# Mutations in a minibinder against a Lottia gigantea TIR domain-containing protein

The target was a TIR domain-containing protein from Lottia gigantea.

Target sequence: MAERQYLYDVFVSYSAADDWVLDDLVPQLEGYEGMKLCIHERDFKAGRLIIDNIVESIENSRRVLIILSNNFVQSEWCQFEMTLAQKHVLNRAIEPLSVVLLEDIDSENMSNSLHALLKTTTYITWYDDIEHIHLFWDRLKNSLI

Starting binder sequence: LSEAQRRADQQQARDIHQMGRRIIERYMEEYSDDPELLALADRYLQILKDILEDGLAAGEPFEDLRQKLYTGMADFVLESRELKKRQQ

Co-folded model of the target and the binder:
């Protein structure tokens, strides 16, 4: 397939309540691996509709990464953003979403649609085992190349 | 489901519908000179209203109602994006 130059390597969809994104993900993927991430707190343009920022960021990113947590699932905006990203991926027949599962999702937050997503999408569960954490980052990097 | 949880679910569905209304109304304000977009927006305002009212009246499980609302909102955004592209 023809290689298109994207403004970002990855659009990251996440809950602002998940400090892990700015504390662990960004330093690892941008700092250590040299990827260009689209992060709404940093990269959205002022003076534009938030939804236009979201759609443009998804369109200008080679991959979409969902950071799934109970915080994410309980946020109406995060749920809508995920639905929008899923429909965009399906409409454009591009690479499926990548998913990091930060934690077990409580049963009251595990919807049938979320369960179906997890069954049909390659996902990687976060762990902080110091001895093996490099395998998590290697696996995540490989899902995003 | 307890009565309190049922009431909370119904309120969440109304909150999501209101979020969808605000998104669409913001588009109508931004593109007020675009009659095709205004017509699309009017159709989706009715679609989201019908989803909410029909779902609440039928006692639809909250998970299904929520997903229908999110899907309708996403459809509006993507259709409005395609409309704007055709106009340029």
């Amino acid at each position: 397939m023809a290689e298109r130059q994207y403004l970002y390597d990855v659009f990251v969809s996440y809950s602002a309540a998940d400090d892990w994104v700015l504390d662990d993900l960004v330093p690892q993927l941008e700092g250590y691996e040299g990827m260009k991430l689209c992060i709404h707190e940093r990269d959205f343009k002022a003076g534009r509709l938030i939804i236009d920022n979201i759609v443009e960021s998804i369109e200008n990113s080679r991959r979409v990464l969902i950071i799934l947590s109970n915080n994410f699932v309980q946020s109406e905006w995060c749920q809508f953003e995920m639905t929008l990203a899923q429909k965009h991926v399906l409409n454009r027949a591009i690479e499926p979403l990548s998913v990091v599962l930060l934690e077990d999702i409580d049963s009251e937050n595990m919807s049938n649609s979320l369960h179906a997503l997890l069954k049909t999408t390659t996902y990687i569960t976060w762990y902080d085992d110091i001895e093996h954490i490099h395998l998590f980052w290697d696996r995540l990097k490989n899902s995003l190349i | 489901l307890s009565e309190a949880q049922r009431r909370a679910d119904q309120q969440q569905a109304r909150d999501i519908h209101q979020m969808g209304r605000r998104i669409i109304e913001r588009y109508m304000e931004e593109y007020s000179d675009d009659p095709e977009l205004l017509a699309l927006a009017d159709r989706y305002l009715q679609i989201l209203k019908d989803i909410l009212e029909d779902g609440l009246a039928a006692g639809e499980p909250f998970e299904d109602l929520r997903q229908k609302l999110y899907t309708g909102m996403a459809d509006f955004v993507l259709e409005s994006r395609e409309l704007k592209k055709r106009q340029q």

All structures were predicted, and each mutation's effect on binding was computed from the modelled interface rather than measured.

## p.Ile23Trp

The first candidate, p.Ile23Trp, ranked far worse than the starting design, which served as the reference. In the binder's first helix, Ile23 had nestled against target Ile51, Trp77 and Phe80. Tryptophan kept Ile51 and reached Leu49 but left both aromatic residues, while binder Tyr27 lost its contact with target Ile51 and its hydrogen bond to Asp52. The indole was probably too bulky for this hydrophobic patch.

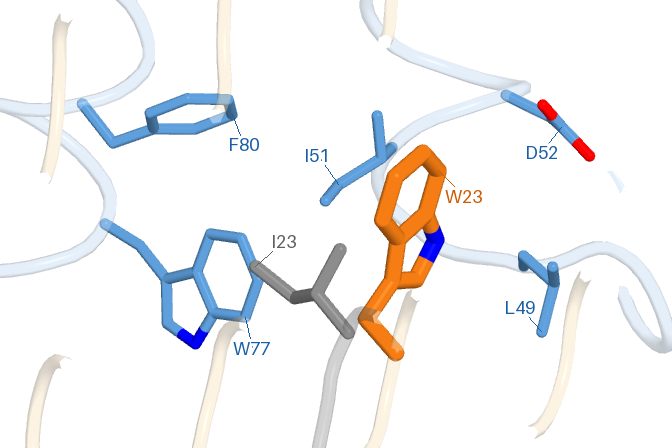
Binder p.Ile23Trp, with the old side chain in gray, the new one in orange, and target Leu49, Ile51, Asp52, Trp77 and Phe80 in blue. In every panel, a dashed line is a polar contact in that particular model; only those that persist from model to model count as bonds in the text.

## p.Arg26Phe

With p.Arg26Phe, a turn further along the helix, the design ranked far worse than the reference. Both side chains lay against target Leu49, but binder Glu30 now lost that leucine, and binder Tyr31 lost its hydrogen bond to target Asp52. Although phenylalanine is a natural partner for leucine, its rigid ring may have unsettled its neighbours.

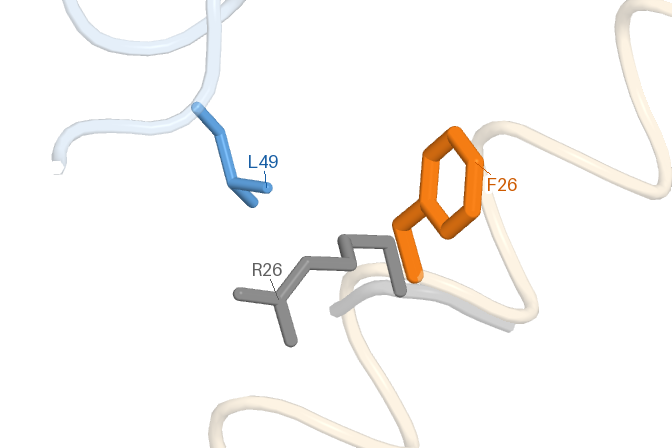
Binder p.Arg26Phe beside target Leu49.

## p.Glu63Asp

The mutation p.Glu63Asp, in the binder's third helix, ranked better and became the reference. Like glutamate, aspartate touched target Ser111 and Asn112 and hydrogen-bonded to the Asn112 backbone. Nearby, binder Gln67 gained a hydrogen bond to target Ser113. A carboxylate on a shorter tether plausibly let this end of the helix sit more snugly.

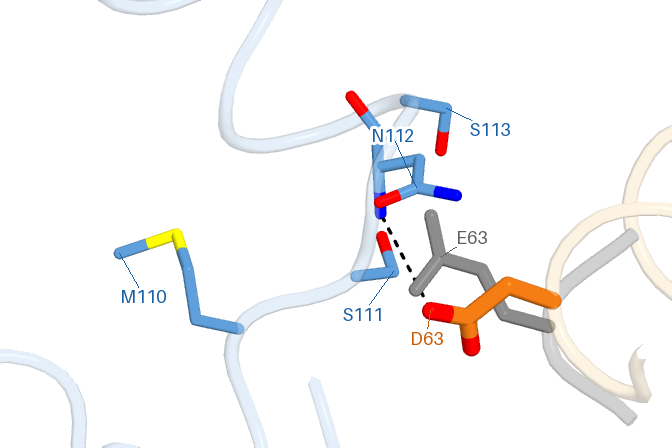
Binder p.Glu63Asp with target Met110, Ser111, Asn112 and Ser113.

## p.Leu78Asp

The candidate carrying p.Leu78Asp ranked about level with the reference and was not kept. From the third helix, Leu78 had touched target Leu84, Lys87 and His88. Aspartate retained only Lys87, forming a salt bridge with it. Binder Thr71 lost that lysine, and binder Tyr31 lost its bond to target Asp52. The new charge pair may have offset these losses.

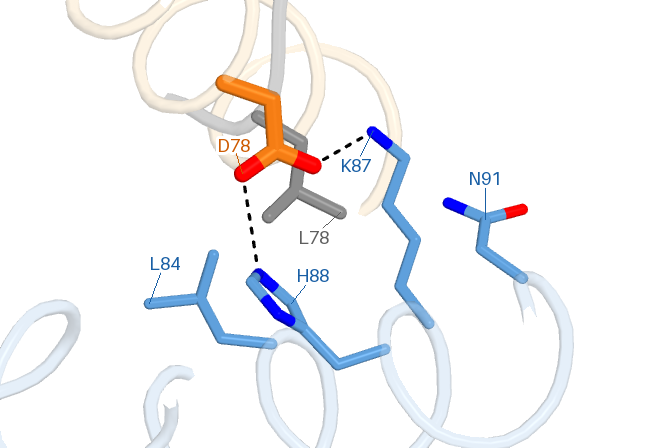
Binder p.Leu78Asp with target Leu84, Lys87, His88 and Asn91.

## p.Arg26Phe in the Asp63 background

Applied to the reference containing Asp63, p.Arg26Phe ranked worse. The ring only grazed target Leu49, where arginine had rested, and the hydrogen bond from binder Tyr31 to target Asp52 again disappeared. Because p.Leu78Asp had lost the same bond at no net cost, that loss may be only part of the explanation.

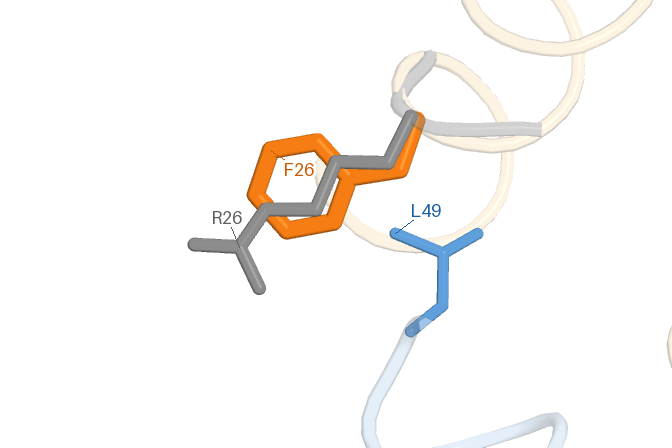
Binder p.Arg26Phe and target Leu49 in close-up.

## p.Leu78Gln/p.Lys85Arg

Together, p.Leu78Gln/p.Lys85Arg left the ranking essentially unchanged, and the reference stood. Binder Gln78 exchanged contact with target Leu84 and His88 for hydrogen bonds to Lys87 and Asn91. Further along the third helix, Arg85 preserved lysine's salt bridge to target Glu59. Binder Arg81 gained a salt bridge to target Asp52, while binder Thr71 parted from target Lys87. Polar gains appeared to balance the lost packing, though the mutations were not tested separately.

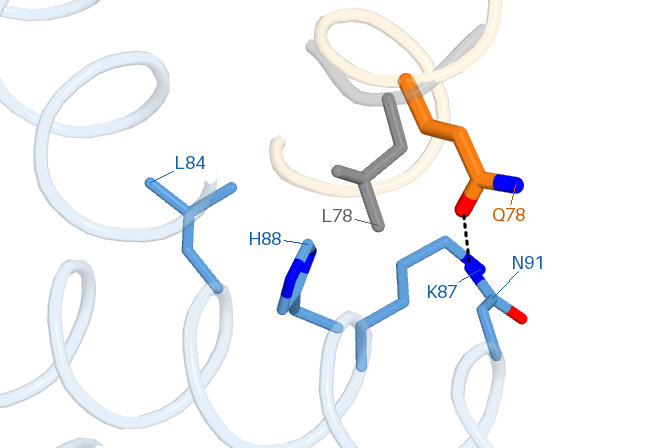
Binder p.Leu78Gln among target Leu84, Lys87, His88 and Asn91.

## p.Asp63Ser

The p.Asp63Ser candidate ranked worse than the reference. Aspartate had met target Ser111 and Asn112 and bonded to the latter's backbone, whereas serine made no lasting contact with the target. Binder Thr71 also lost target Lys87. Serine can form hydrogen bonds, but it was probably too short to make this one.

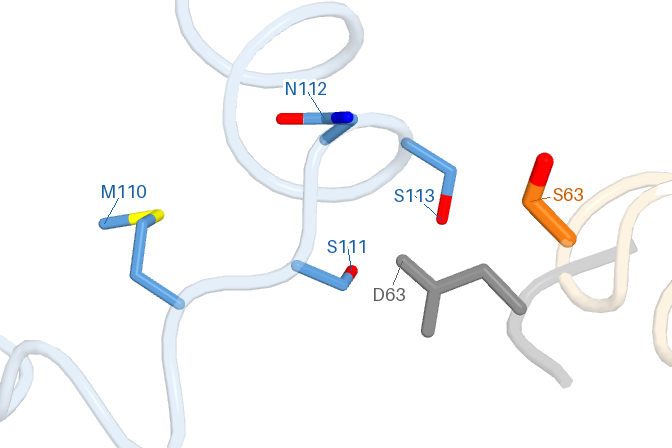
Binder p.Asp63Ser near target Met110, Ser111, Asn112 and Ser113.

## p.Arg81His

Introducing p.Arg81His into the third helix gave a design that ranked better and took over as the reference. Arginine had touched target Val55 and Glu59 and formed salt bridges with Glu56 and Glu59. Histidine stayed against Val55 and Glu59, with a hydrogen bond to Glu59 in place of the bridges. The contacts alone did not explain the gain, although a compact ring may cost less to hold still than a long, flexible arginine.

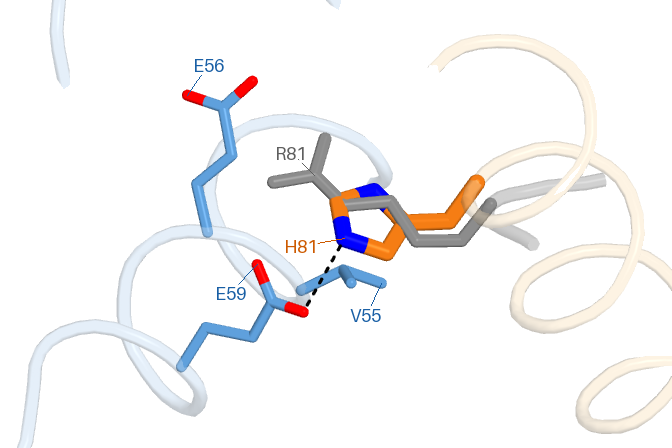
Binder p.Arg81His with target Val55, Glu56 and Glu59.

## p.Arg26Gly/p.Tyr70Phe

The pair p.Arg26Gly/p.Tyr70Phe ranked about the same as the reference and was not carried forward. Glycine kept little of arginine's contact with target Leu49. In the third helix, Phe70 covered target Glu76, Gln79, Phe80 and Thr83 just as tyrosine had. Binder Leu78 gained target Val55, and binder Ala74 lost target Thr83. Unless opposing effects cancelled, neither the arginine side chain nor the tyrosine hydroxyl contributed much.

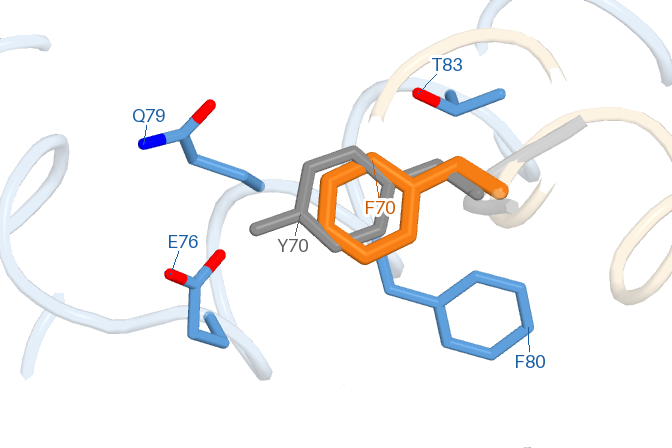
Binder p.Tyr70Phe with target Glu76, Gln79, Phe80 and Thr83.

## p.Ile16Tyr

In the first helix, p.Ile16Tyr ranked far worse than the reference. Tyrosine met target Glu76, as isoleucine had, but binder Ile23 came away from target Phe80, and the distant binder Lys85 gained packing against target Glu59. The larger side chain may have shifted the helix on the aromatic patch, though these modest changes did not fully account for so large a drop.

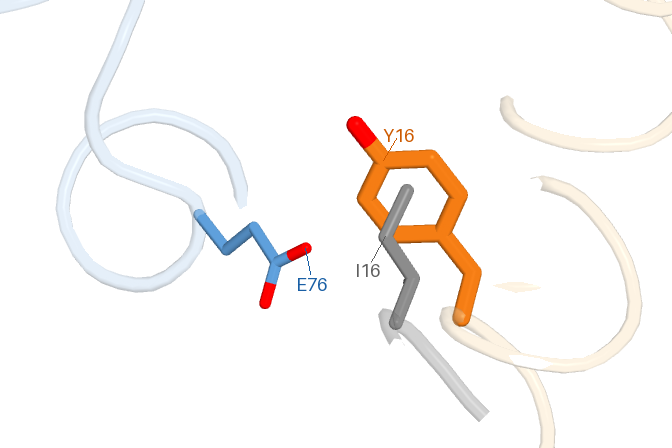
Binder p.Ile16Tyr beside target Glu76.

## p.Leu78Met

The ranking held steady with p.Leu78Met, so leucine stayed. Methionine kept target Leu84 and His88 and reached Asn91 instead of Lys87, which also lost contact with binder Thr71. With aspartate, glutamine (in a pair) and methionine all tolerated, binder position 78 seemed able to use either polar or nonpolar partners on this mixed surface.

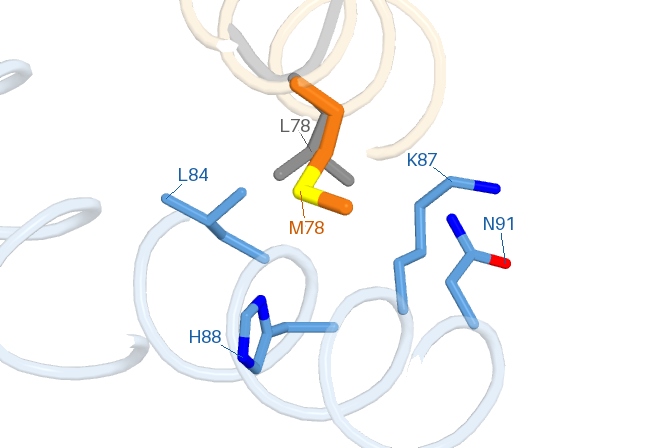
Binder p.Leu78Met near target Leu84, Lys87, His88 and Asn91.

## p.Arg26Glu/p.Glu30Phe

Combining p.Arg26Glu/p.Glu30Phe in the first helix produced a candidate that ranked better, and both mutations entered the reference. Arg26 and Glu30 had each leaned on target Leu49. Afterwards Glu26 scarcely reached it, while Phe30 lay against it and binder Tyr31 joined in. Binder Val77 also gained target Phe80. An aromatic cover for the leucine was a plausible source of the improvement, but neither mutation was tested alone.

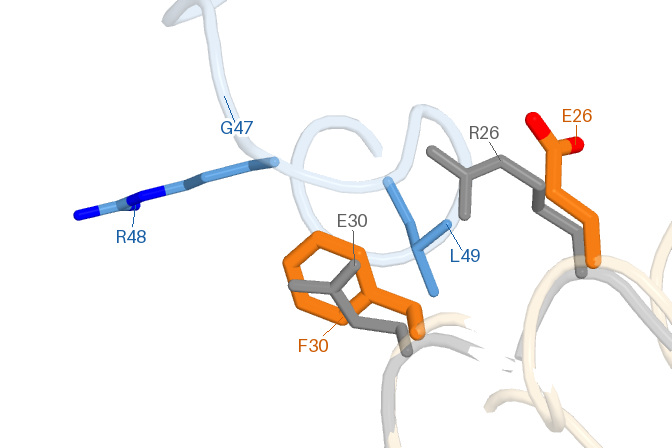
Binder p.Arg26Glu/p.Glu30Phe with target Gly47, Arg48 and Leu49.

## p.Asp63Leu

Against this reference, p.Asp63Leu ranked worse. Leucine still touched target Ser111 but gave up all of aspartate's interactions with Asn112, including the backbone hydrogen bond. The two side chains branch alike, so the result suggested that this site needed a hydrogen-bond acceptor as well as sufficient reach.

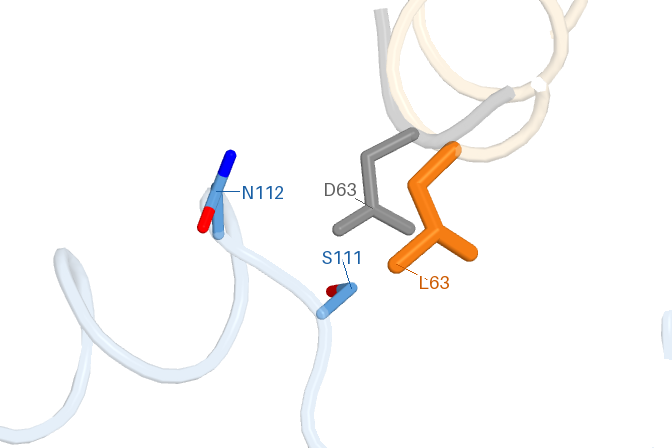
Binder p.Asp63Leu beside target Ser111 and Asn112.

## p.Ala74Leu

Midway along the third helix, p.Ala74Leu ranked far worse than the reference. Alanine had fitted against target Thr83 and Leu84, whereas leucine met Leu84 and Lys87. Hydrogen bonds were lost from binder Asp63 to the target Asn112 backbone and from binder Gln67 to target Thr83 and Ser113. Binder Tyr27 gained target Ile51 and a bond to Asp52, and binder Tyr70 bonded to target Glu76, but these did not compensate. The added bulk probably levered the helix away from its polar anchors.

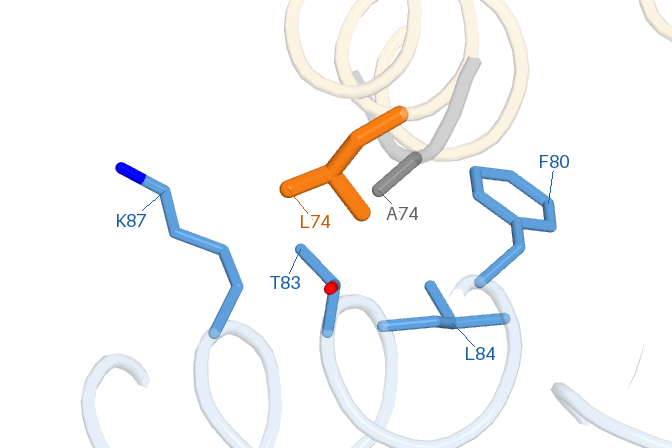
Binder p.Ala74Leu with target Phe80, Thr83, Leu84 and Lys87.

## p.Ile23Phe/p.Arg66Ser

No clear change in rank followed p.Ile23Phe/p.Arg66Ser, and the reference was retained. Phe23 preserved isoleucine's contacts with target Ile51, Trp77 and Phe80. In the third helix, Arg66 had merely brushed target Ser111, and serine found no consistent partner. In this combination at least, the hydrophobic patch seemed to have room for a phenyl ring where the larger indole had fitted poorly.

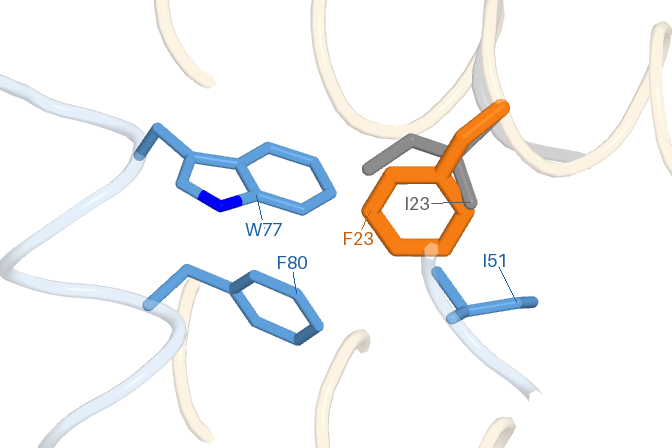
Binder p.Ile23Phe among target Ile51, Trp77 and Phe80.

## p.Met73Tyr

The third-helix mutation p.Met73Tyr ranked worse than the reference. Both side chains touched target Phe80, but with tyrosine present, binder Ile23 lost that ring and binder Met19 lost target Trp77. Binder Tyr70 traded packing for a hydrogen bond at target Glu76, and binder Tyr27 gained target Ile51. Flexible methionine presumably shared this crowded space more easily than a rigid ring could.

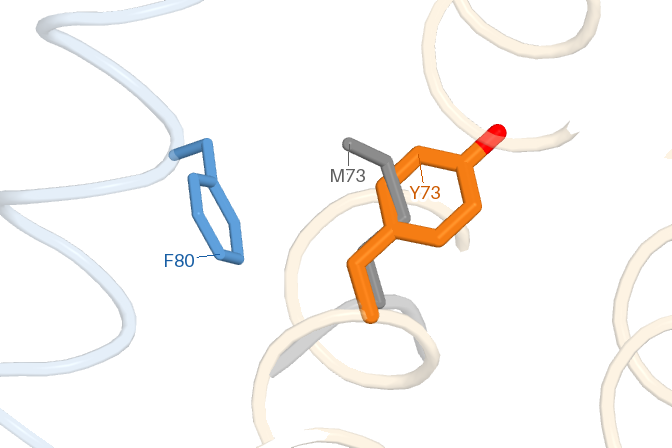
Binder p.Met73Tyr beside target Phe80.

## p.Phe30Tyr

With p.Phe30Tyr, the design ranked on a par with the reference, which kept phenylalanine. Tyrosine maintained the contact with target Leu49 and added a hydrogen bond to the backbone of Gly47. That bond may have done little more than replace bonds to water, leaving the ring as the useful feature.

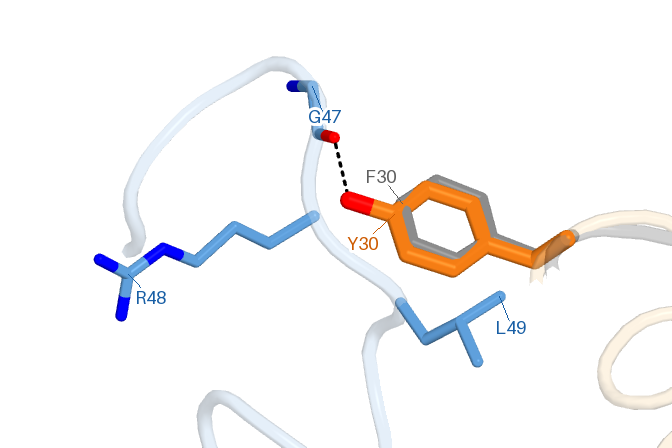
Binder p.Phe30Tyr near target Gly47, Arg48 and Leu49.

## p.Asp75Gln

The p.Asp75Gln candidate ranked much like the reference and was not adopted. From the third helix, aspartate had formed a salt bridge with target Lys87, while glutamine lay along the same lysine and hydrogen-bonded to it. A neutral polar partner apparently served about as well as a charged one.

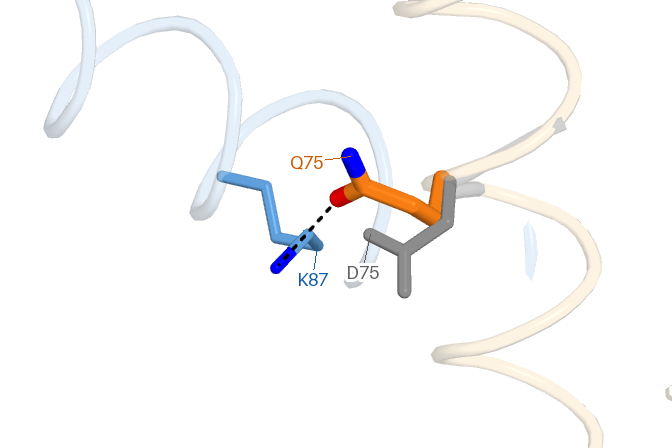
Binder p.Asp75Gln beside target Lys87.

## p.Arg26Glu/p.Glu30Phe/p.Glu63Asp/p.Arg81His

The best design overall carried p.Arg26Glu/p.Glu30Phe/p.Glu63Asp/p.Arg81His. It ranked far better than the start, and its interface was predicted with confidence.

Final binder sequence: LSEAQRRADQQQARDIHQMGRRIIEEYMEFYSDDPELLALADRYLQILKDILEDGLAAGEPFDDLRQKLYTGMADFVLESHELKKRQQ

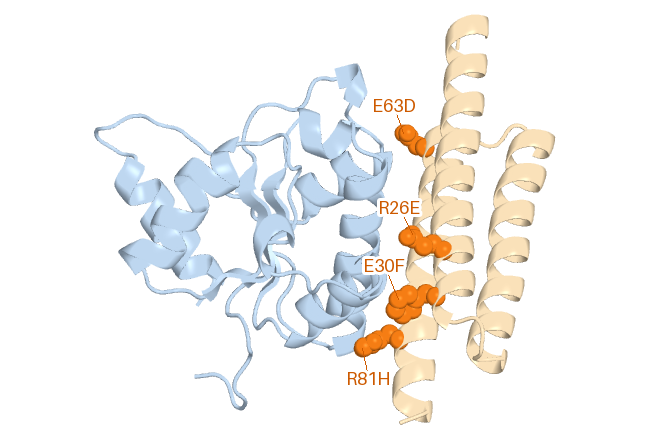
The whole final complex, with the target in pale blue, the binder in pale orange and side chains that differ from the start as orange spheres.

## What the predictions favored

The predictions favored a closely fitted, largely hydrophobic face on the binder's first and third helices. Binder Met19, Ile23, Tyr70, Met73, Ala74 and Val77 together covered target Ile51, Trp77, Phe80 and Leu84. Phenylalanine was tolerated at binder positions 23 and 70, each in a paired mutation. At position 30, phenylalanine or tyrosine suited target Leu49, in designs that also carried Glu26.

Around this core, the models preferred a short carboxylate at binder position 63 for the target Asn112 backbone, accompanied by binder Gln67 bonding to target Thr83 and Ser113. At position 81 they preferred histidine to arginine against target Val55 and Glu59. Binder Tyr31 and Lys84 supplied polar partners for target Asp52, as binder Lys85 did for target Glu59. Positions 75 and 78 were permissive, and new hydrogen bonds there brought no clear gain in predicted binding.

The changes to avoid in the binder were serine or leucine at 63, phenylalanine at 26, and above all excess bulk in or beside the core. Tyrosine at 73 was disfavored, and tyrosine at 16, tryptophan at 23 and leucine at 74 were strongly so.